The target is the growth inhibitor PemK from Alphaproteobacteria.

Target sequence: MALPDPAPGLVIGYAYLWRDEALAGQEEGRKDRPCVIILSVENKNGRTVVTVAPITHSPPAHPESAVEIPPATKTRLGLDTARSWVVAADLNSFVWPGVDLRPIRRSETEYAYGLLPAALYREVRDKVLALARAGRAAMTARGE

Starting minibinder sequence: GLTAKQKLEIVQRRYQEVNEKTKPALKKLLRKYVKEGQEKDGKYSKDEKKLYAFSKLFQEGLEE

Folding the sequences together gives this model.
Amino acid sequence: MALPDPAPGLVIGYAYLWRDEALAGQEEGRKDRPCVIILSVENKNGRTVVTVAPITHSPPAHPESAVEIPPATKTRLGLDTARSWVVAADLNSFVWPGVDLRPIRRSETEYAYGLLPAALYREVRDKVLALARAGRAAMTARGE
Amino acid sequence: GLTAKQKLEIVQRRYQEVNEKTKPALKKLLRKYVKEGQEKDGKYSKDEKKLYAFSKLFQEGLEE
Repeated sequence: MALPDPAPGLVIGYAYLWRDEALAGQEEGRKDRPCVIILSVENKNGRTVVTVAPITHSPPAHPESAVEIPPATKTRLGLDTARSWVVAADLNSFVWPGVDLRPIRRSETEYAYGLLPAALYREVRDKVLALARAGRAAMTARGE
Repeated sequence: GLTAKQKLEIVQRRYQEVNEKTKPALKKLLRKYVKEGQEKDGKYSKDEKKLYAFSKLFQEGLEE
């Protein structure tokens, strides 16, 4: 099976590394999780750099730093039934497809759950931008 | 010349401080770094990945 096209709004399986984990010297994420592609930038040679925001079951300490995923969206994408948030203040960047890409929960050969609805994706992106403007967005570069 | 880390610190600070007077110059700088990333051969360093990703994000934010 071919890998999915890495488009903004796509939810992928990924071995996400939190900024705090990276600062503590960890090189691998502790668990695989769904992540939303925020940016996908293809260069002239076909190499694509992807930026992702993680999905978590941990309620946000600050509402401006996260976006809750509605239950209907979770059902349509095949995510689990627990409440989930996209975290807008902690990001990973890597060259697609990257060594940390992981199969999704429902399949050992699929790497994407599907696209967020456009309005939800835009809400996440706008929060990332607002946090970046305030100096409150962190980005961790992942290896190749 | 400036390192990718230094370039990133500059664009982040300028984005934090951007206003209507400074926006055109910042747009030009962001366009330069986005193009630099798109035209680069070989592997990106960790700081280059961050620079190019934030530059693109900020560019899109200013073009709303």

All structures and changes in binding described here are computed predictions, and none has been measured.

Trial 1 makes two replacements in the starting binder, E39D and K46E, and the variant is predicted to bind more strongly. Glu39, in the binder's second helix, only grazes target Lys44, whereas Asp39 hydrogen-bonds to it through the backbone. In the third helix, Glu46 keeps the packing of Lys46 against target Ala141, and adds a hydrogen bond to that residue's backbone and a salt bridge to target Arg19. An acid plausibly suits the nearby arginine better than a lysine does, although neither replacement is tested alone. Both are carried forward in the current lead.

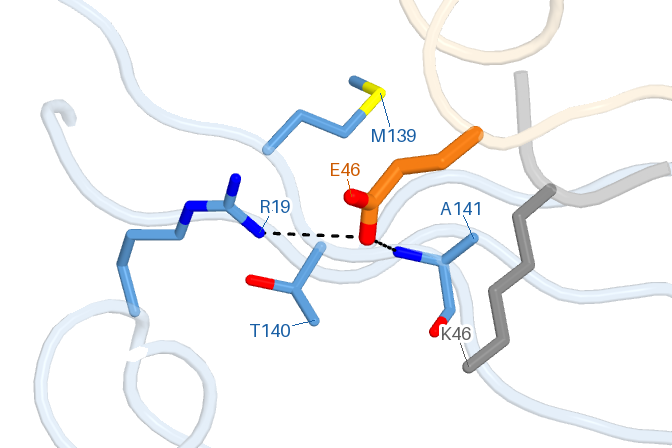
K46E beside target Arg19 and Ala141, with the old side chain in gray, the new one in orange and target residues in blue. Here and below, any dashes link polar atoms that lie close in one sampled model; only those that persist from model to model count as bonds in the text.

Trial 2 combines Q38I, E46K and F54W, and their modelled effect is to reduce binding sharply. In the current lead, Gln38 rests on target Val41 and hydrogen-bonds to the backbone of Glu42 and Lys44, while Phe54 lies against target Leu91, Ala132, Ala137 and Met139. The variant cannot be placed reliably on the target, so its contacts are unknown. Restoring Lys46 gives up the salt bridge to target Arg19, but any of the three replacements could contribute.

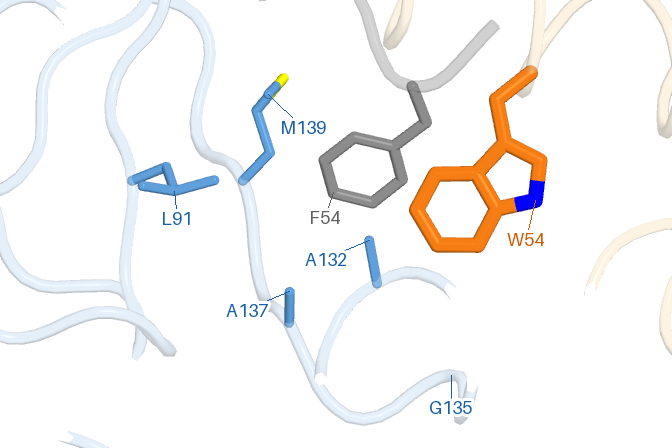
F54W, superimposed on the earlier pose, among target Leu91, Ala132, Ala137 and Met139.

With Y15F in trial 3, binding is expected to fall far below that of the current lead. Tyr15, in the binder's first helix, lies against target Leu129 and Arg133. Phenylalanine keeps the ring and lacks only the hydroxyl, yet no dependable binding mode emerges. The polar tip may matter, though the packing contacts do not explain so large a loss.

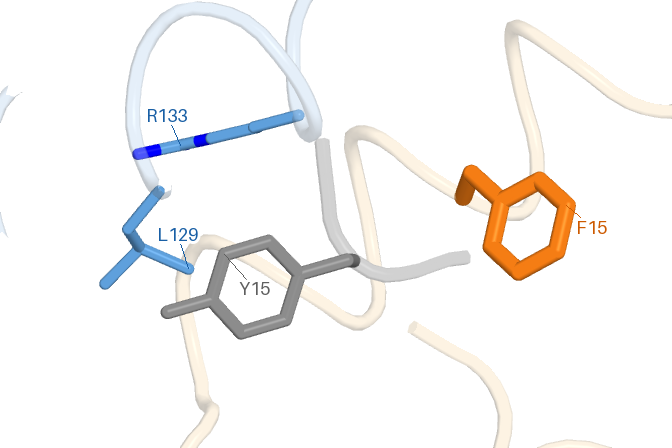
Y15F, overlaid on the earlier pose, next to target Leu129 and Arg133.

Trial 4 puts D41K, E46K and K49I into the binder, a combination predicted to weaken binding greatly. The binder's loop residue Asp41 hydrogen-bonds to target Asn45, and its Lys49 touches target Ala141 and bonds to the backbone of Arg142. The variant has no well-defined position on the target. Two charge reversals beside a surface bearing several basic residues could be responsible, but their effects cannot be separated from that of K49I.

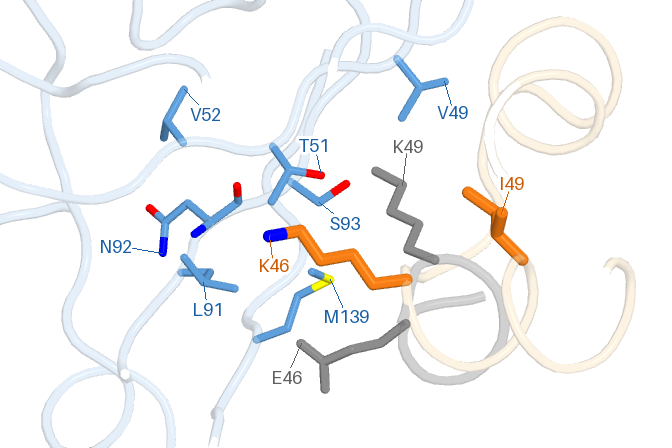
K49I and E46K, superimposed on the earlier pose, with target Val49, Thr51, Leu91, Ser93 and Met139.

In trial 5, the variant carrying D41M and G42Y appears in the prediction to bind far less strongly than the current lead. Methionine removes the carboxylate beside target Asn45, and tyrosine puts a large ring where Gly42 only brushes the target. No reliable complex results. The loop may need its polar contact, the backbone freedom of glycine, or both.

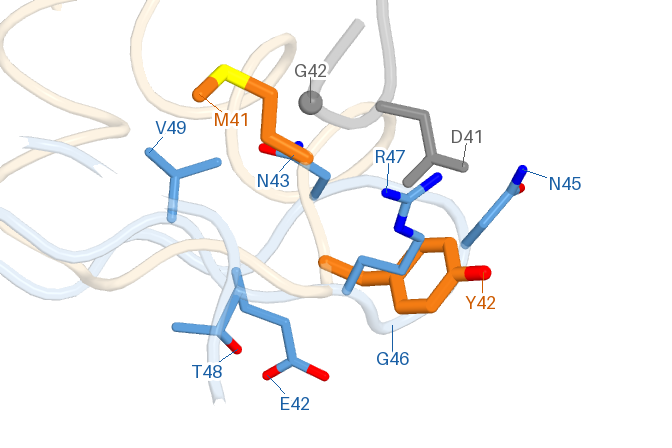
D41M and G42Y, overlaid on the earlier pose, near target Asn43, Asn45, Arg47 and Val49.

What Q16R and Q38V do together in trial 6 is to reduce predicted binding severely. Binder Gln16 rests against target Arg133 and hydrogen-bonds with it, so an arginine here could bring like charges together. Valine at binder position 38 cannot supply glutamine's side-chain hydrogen bond to target Glu42. With no trustworthy structure for the variant, neither explanation is established.

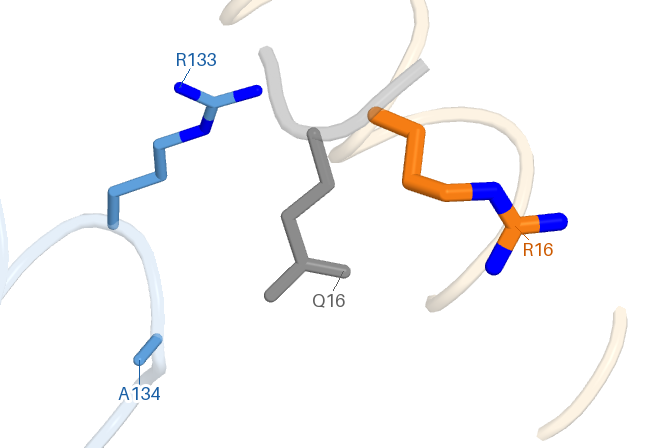
Q16R, placed on the earlier pose, beside target Arg133 and Ala134.

Once E46I and F58S are introduced in trial 7, binding is expected to decrease steeply. Isoleucine cannot pair with target Arg19 as Glu46 does, and serine removes the ring with which Phe58 covers Leu129, Ala132 and Arg133 on the target's helix. The variant finds no settled orientation, perhaps because it gives up a charge pair and nonpolar packing at once.

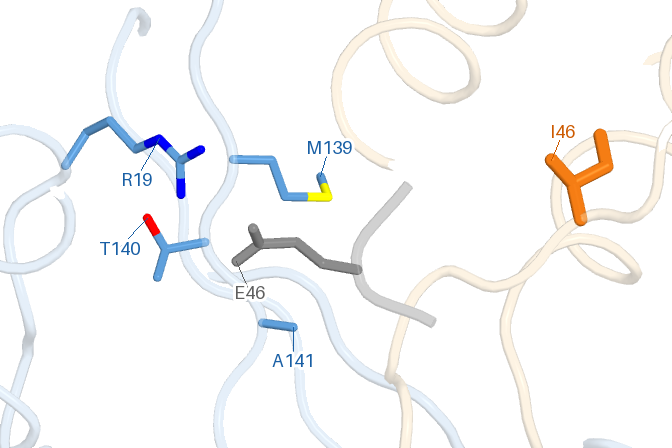
E46I, superimposed on the earlier pose, near target Arg19, Met139 and Ala141.

Trial 8 makes Q38I alone, and the replacement greatly weakens modelled binding. Isoleucine cannot reproduce the hydrogen bond from the Gln38 side chain to the backbone of target Glu42, and the binder's placement becomes uncertain. The interface of the current lead may depend on that bond, although a result in one sequence need not make it a general requirement.

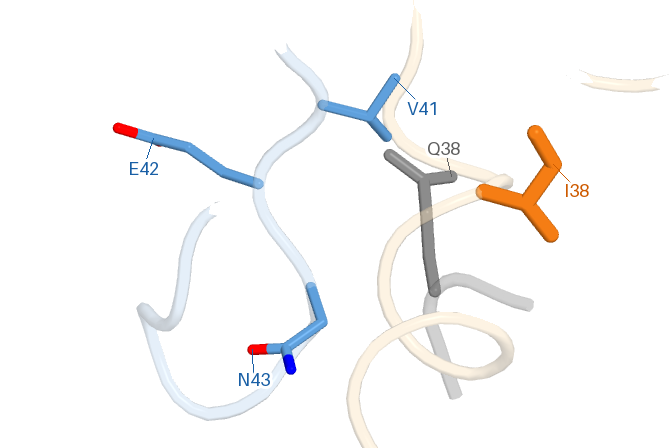
Q38I beside target Val41, Glu42 and Asn43.

The variant in trial 9, with K43L, K49E and E60M, is predicted to bind much less strongly. Binder Lys43 has no lasting target contact, but Lys49 donates a hydrogen bond to the backbone of target Arg142, and Glu60 forms a salt bridge with target Arg125. Glutamate and methionine cannot fill these respective roles. Those losses are plausible causes, but the variant yields no dependable complex in which to check them.

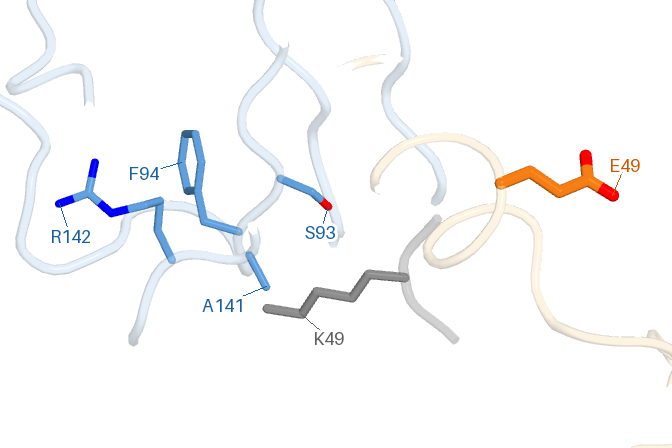
K49E, overlaid on the earlier pose, among target Ser93, Phe94, Ala141 and Arg142.

In trial 10, the computed effect of E46W is a large drop in binding. A bulky, neutral indole replaces the carboxylate that pairs with target Arg19, and the binder no longer docks in a defined way. This single replacement supports the inference that an acid suits position 46, though tryptophan's size could also do harm.

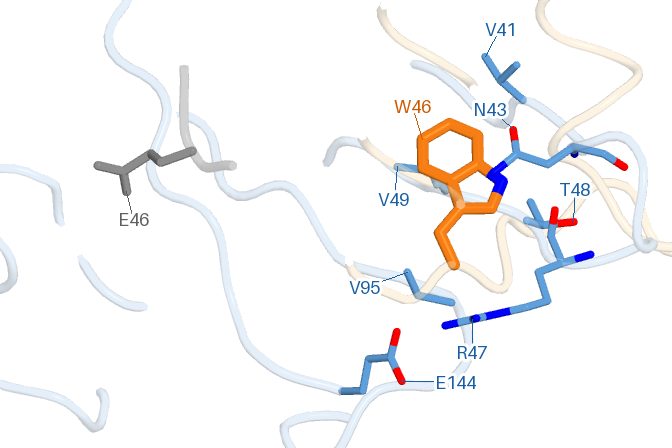
E46W, placed on the earlier pose, with target Val41, Asn43, Arg47, Val49 and Glu144.

With L57K in trial 11, binding is expected to decrease sharply relative to the current lead. Leu57, in the binder's third helix, nestles among target Leu39, Arg125, Val128 and Leu129. Lysine would bring a positive charge into a mostly hydrophobic patch bordered by an arginine. That mismatch probably explains why no reliable arrangement is found.

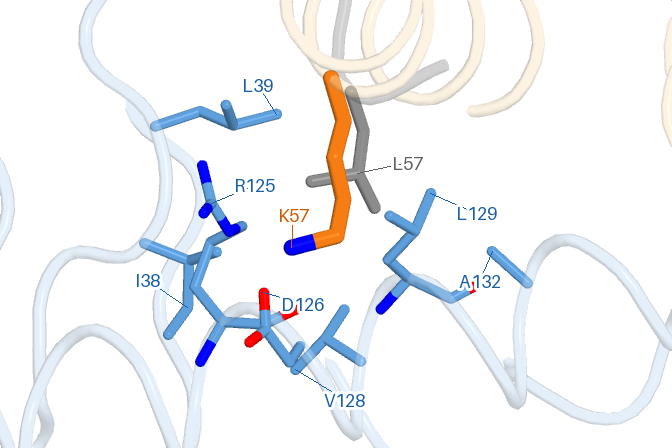
L57K, superimposed on the earlier pose, among target Leu39, Arg125, Val128 and Leu129.

Trial 12 introduces Y52L, which is predicted to strengthen binding greatly. Tyr52, in the third helix, makes no consistent contact with the target, whereas Leu52 settles against Val41 and Val49 on the target's strands. A compact aliphatic side chain seems to fit these valines better than a long aromatic one with a polar tip.

Elsewhere, the backbones of binder Val18 and Gly42 gain hydrogen bonds to target Arg133 and Arg47, respectively. Binder Gln12 and Gln16 lose hydrogen bonds to the target's backbone, Asp41 loses its packing against target Asn45, and Lys50 comes near the like charge of target Arg19. The gains apparently outweigh these costs, and the variant becomes the current lead, carrying E39D, K46E and Y52L.

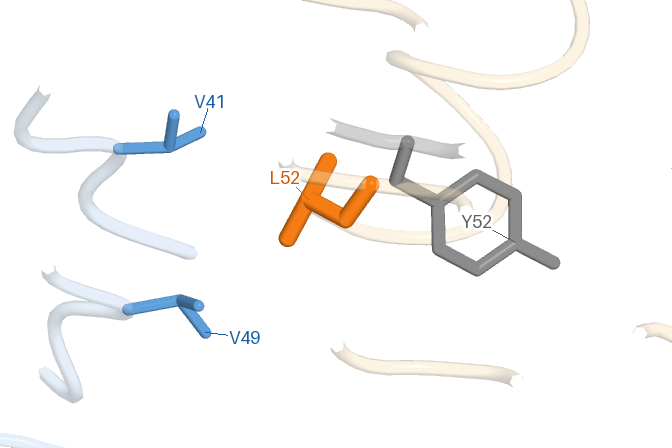
Y52L beside target Val41 and Val49.

In trial 13, the variant with Y15E and L52W is modelled as binding far less strongly than the current lead. Glutamate removes the ring that lies on target Leu129 and Arg133, while tryptophan returns aromatic bulk to the position facing target Val41 and Val49. The complex is too uncertain to interpret, and the earlier results at both binder positions make either replacement a credible cause.

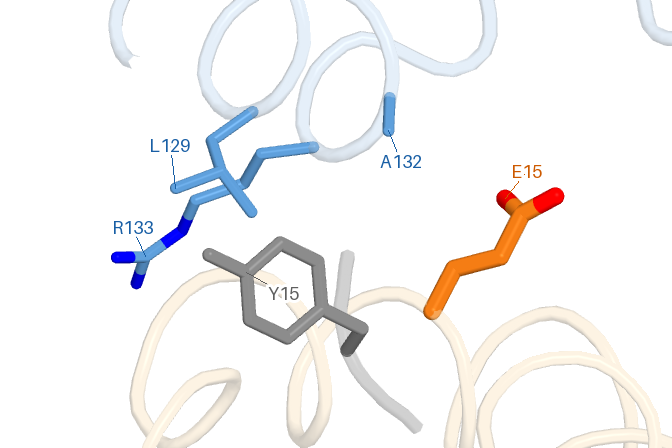
Y15E, overlaid on the earlier pose, near target Leu129, Ala132 and Arg133.

Trial 14 combines Q38I, F54W and Q59L, and their predicted effect is to boost binding. In the lead from trial 12, Phe54 packs only against target Met139, while the larger Trp54 also reaches Leu91, Val128, Ala132 and Ala137. Ile38 loses the hydrogen bond to target Glu42 but keeps the packing against Val41 and Asn43 and the backbone bond with Lys44. Neither residue at binder position 59 engages the target steadily. Binder Asp41 loses its bond to target Asn45 and Leu57 its contact with target Leu129, while Lys50 is no longer close to target Arg19.

Fuller coverage of the hydrophobic patch by tryptophan is an attractive explanation, but no variant isolates it. Q38I and F54W both appear in trial 2, and Q38I alone is very costly in trial 8, so the surrounding sequence evidently matters. Leu52, which also touches target Val41, may make the glutamine dispensable. All three replacements pass into the current lead.

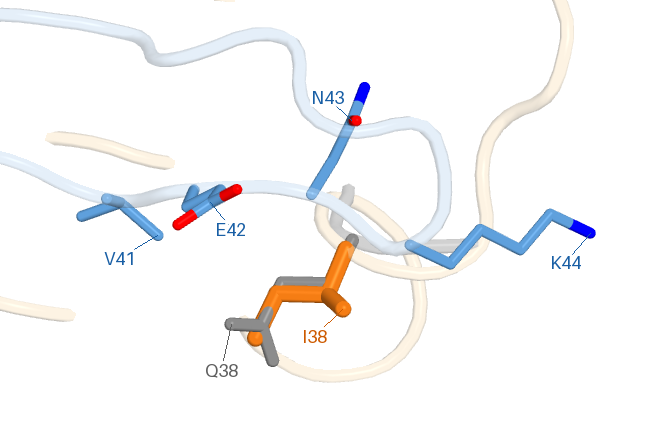
Q38I alongside target Val41, Glu42, Asn43 and Lys44.

Once K43Y is made in trial 15, binding is expected to stay level with the current lead. The binder's loop residue Lys43 only skims target Arg47 and Glu144, and Tyr43 packs against both. Contact with these flexible, charged side chains seems to add little, and the replacement is not kept.

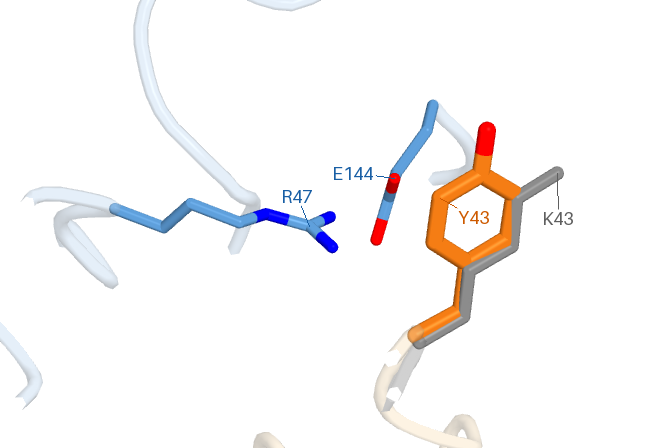
K43Y next to target Arg47 and Glu144.

Trial 16 places K49I in the binder, which leaves predicted binding about as it is. Lys49 touches target Phe94 and Ala141 and hydrogen-bonds to the backbone of Arg142. Ile49 gives up that bond and lies against target Ser93 and Ala141, while binder Lys50 also gains contact with Ala141. The new packing may offset the loss, which suggests that the charge reversals matter more in trial 4, though the background there differs. The current lead retains Lys49.

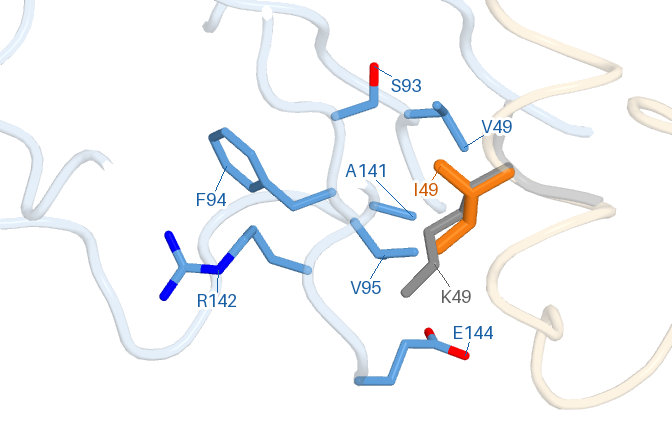
K49I among target Ser93, Phe94, Ala141 and Arg142.

The variant in trial 17, with Q16Y and Y44L, is predicted to bind less strongly than the current lead. Tyr16 keeps glutamine's contact with target Arg133 and exchanges Gly135 for Ala134. Binder Tyr44 hydrogen-bonds to target Asn43 and rests on Val49, whereas Leu44 lacks the bond and scarcely reaches the valine. Binder Gly42 also loses its bond to target Arg47 and Lys49 its contact with target Phe94, although Lys43 gains packing against target Glu144. A loosened loop is a reasonable inference, but Q16Y may share responsibility.

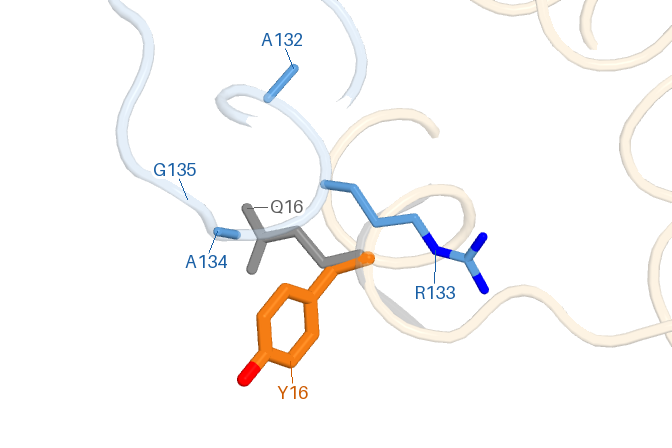
Q16Y beside target Ala132, Arg133, Ala134 and Gly135.

What I38R and K50M do in trial 18 is to leave computed binding essentially unchanged. Arg38 keeps the contact with target Val41 and the backbone bond with Lys44, and trades packing against Asn43 for a hydrogen bond to the backbone of Glu42. Met50 lies against target Met139 just as Lys50 does, suggesting that this contact relies on the nonpolar length of the side chain. Neither replacement is carried forward.

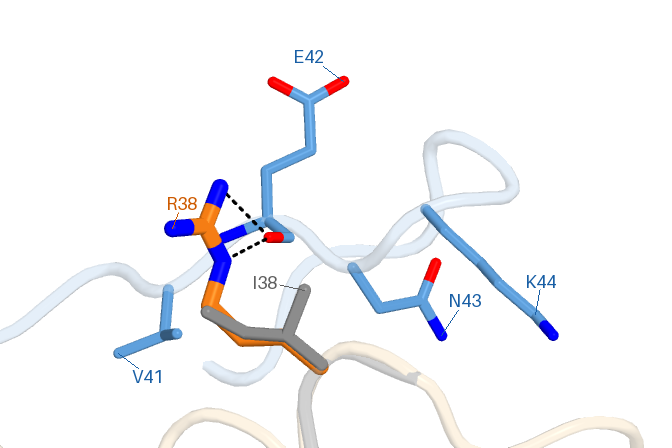
I38R alongside target Val41, Glu42, Asn43 and Lys44.

With G37S in trial 19, binding is expected to remain about level with the current lead. Gly37, in the binder's second helix, has only a glancing contact with target Asn43, and Ser37 has no persistent partner. The backbone bond from binder Gly42 to target Arg47 disappears, so it seems not to be essential. Gly37 is retained.

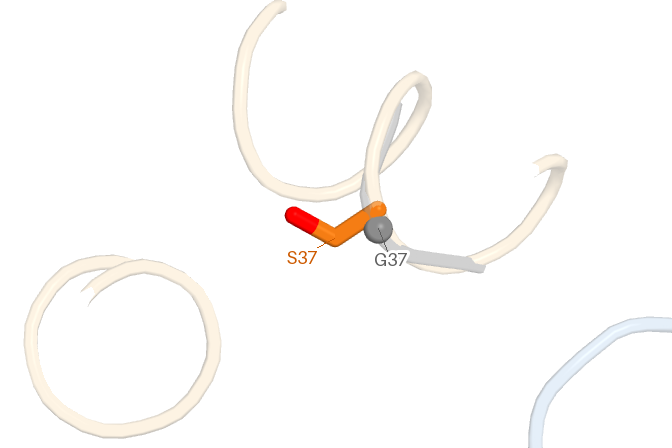
G37S in the binder, with no target residue near enough to be shown.

The best design overall is the variant from trial 14, which carries Q38I, E39D, K46E, Y52L, F54W and Q59L. Its interface is modelled with confidence, and it is predicted to bind far more strongly than the starting design.

Final sequence: GLTAKQKLEIVQRRYQEVNEKTKPALKKLLRKYVKEGIDKDGKYSEDEKKLLAWSKLFLEGLEE

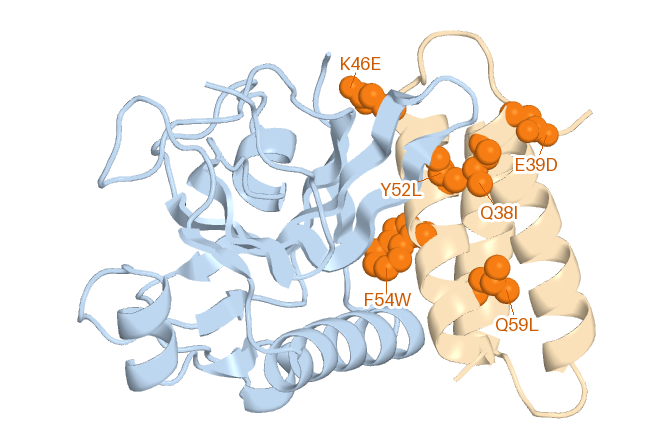
The whole final complex, with the target in pale blue, the binder in pale orange and the side chains that differ from the start as orange spheres.

Against PemK, the predictions favor a binder whose third helix presents well-fitted hydrophobic side chains. Leucine at position 52 suits target Val41 and Val49, and leucine at 57 suits target Leu39. A large aromatic residue at 54 spans the patch around target Leu91, Val128 and Met139, with Phe58 alongside on target Ala132. The evidence is most direct for positions 52 and 57, since Trp54 is tested only in combinations.

Around this core, the favored designs keep tyrosine at 15 against the target's helix, tyrosine at 44 by target Asn43 and Val49, and the loop pair Asp41 and Gly42. They also keep glutamate at 60, paired with target Arg125, and glutamate at 46, although its salt bridge to target Arg19 is absent from the final model. Binder positions 38 and 39 hold target Lys44 through their backbones. With Leu52 and Trp54 present, positions 37, 38, 43, 49 and 50 accept the alternatives tried without a predicted gain.

The predictions disfavor a positive charge at 57, aromatic bulk at 52 or 46, and loss of the hydroxyl at 15. They also caution against exchanging the binder's interface acids for lysines, and against assuming that a replacement's effect in one sequence will hold in another.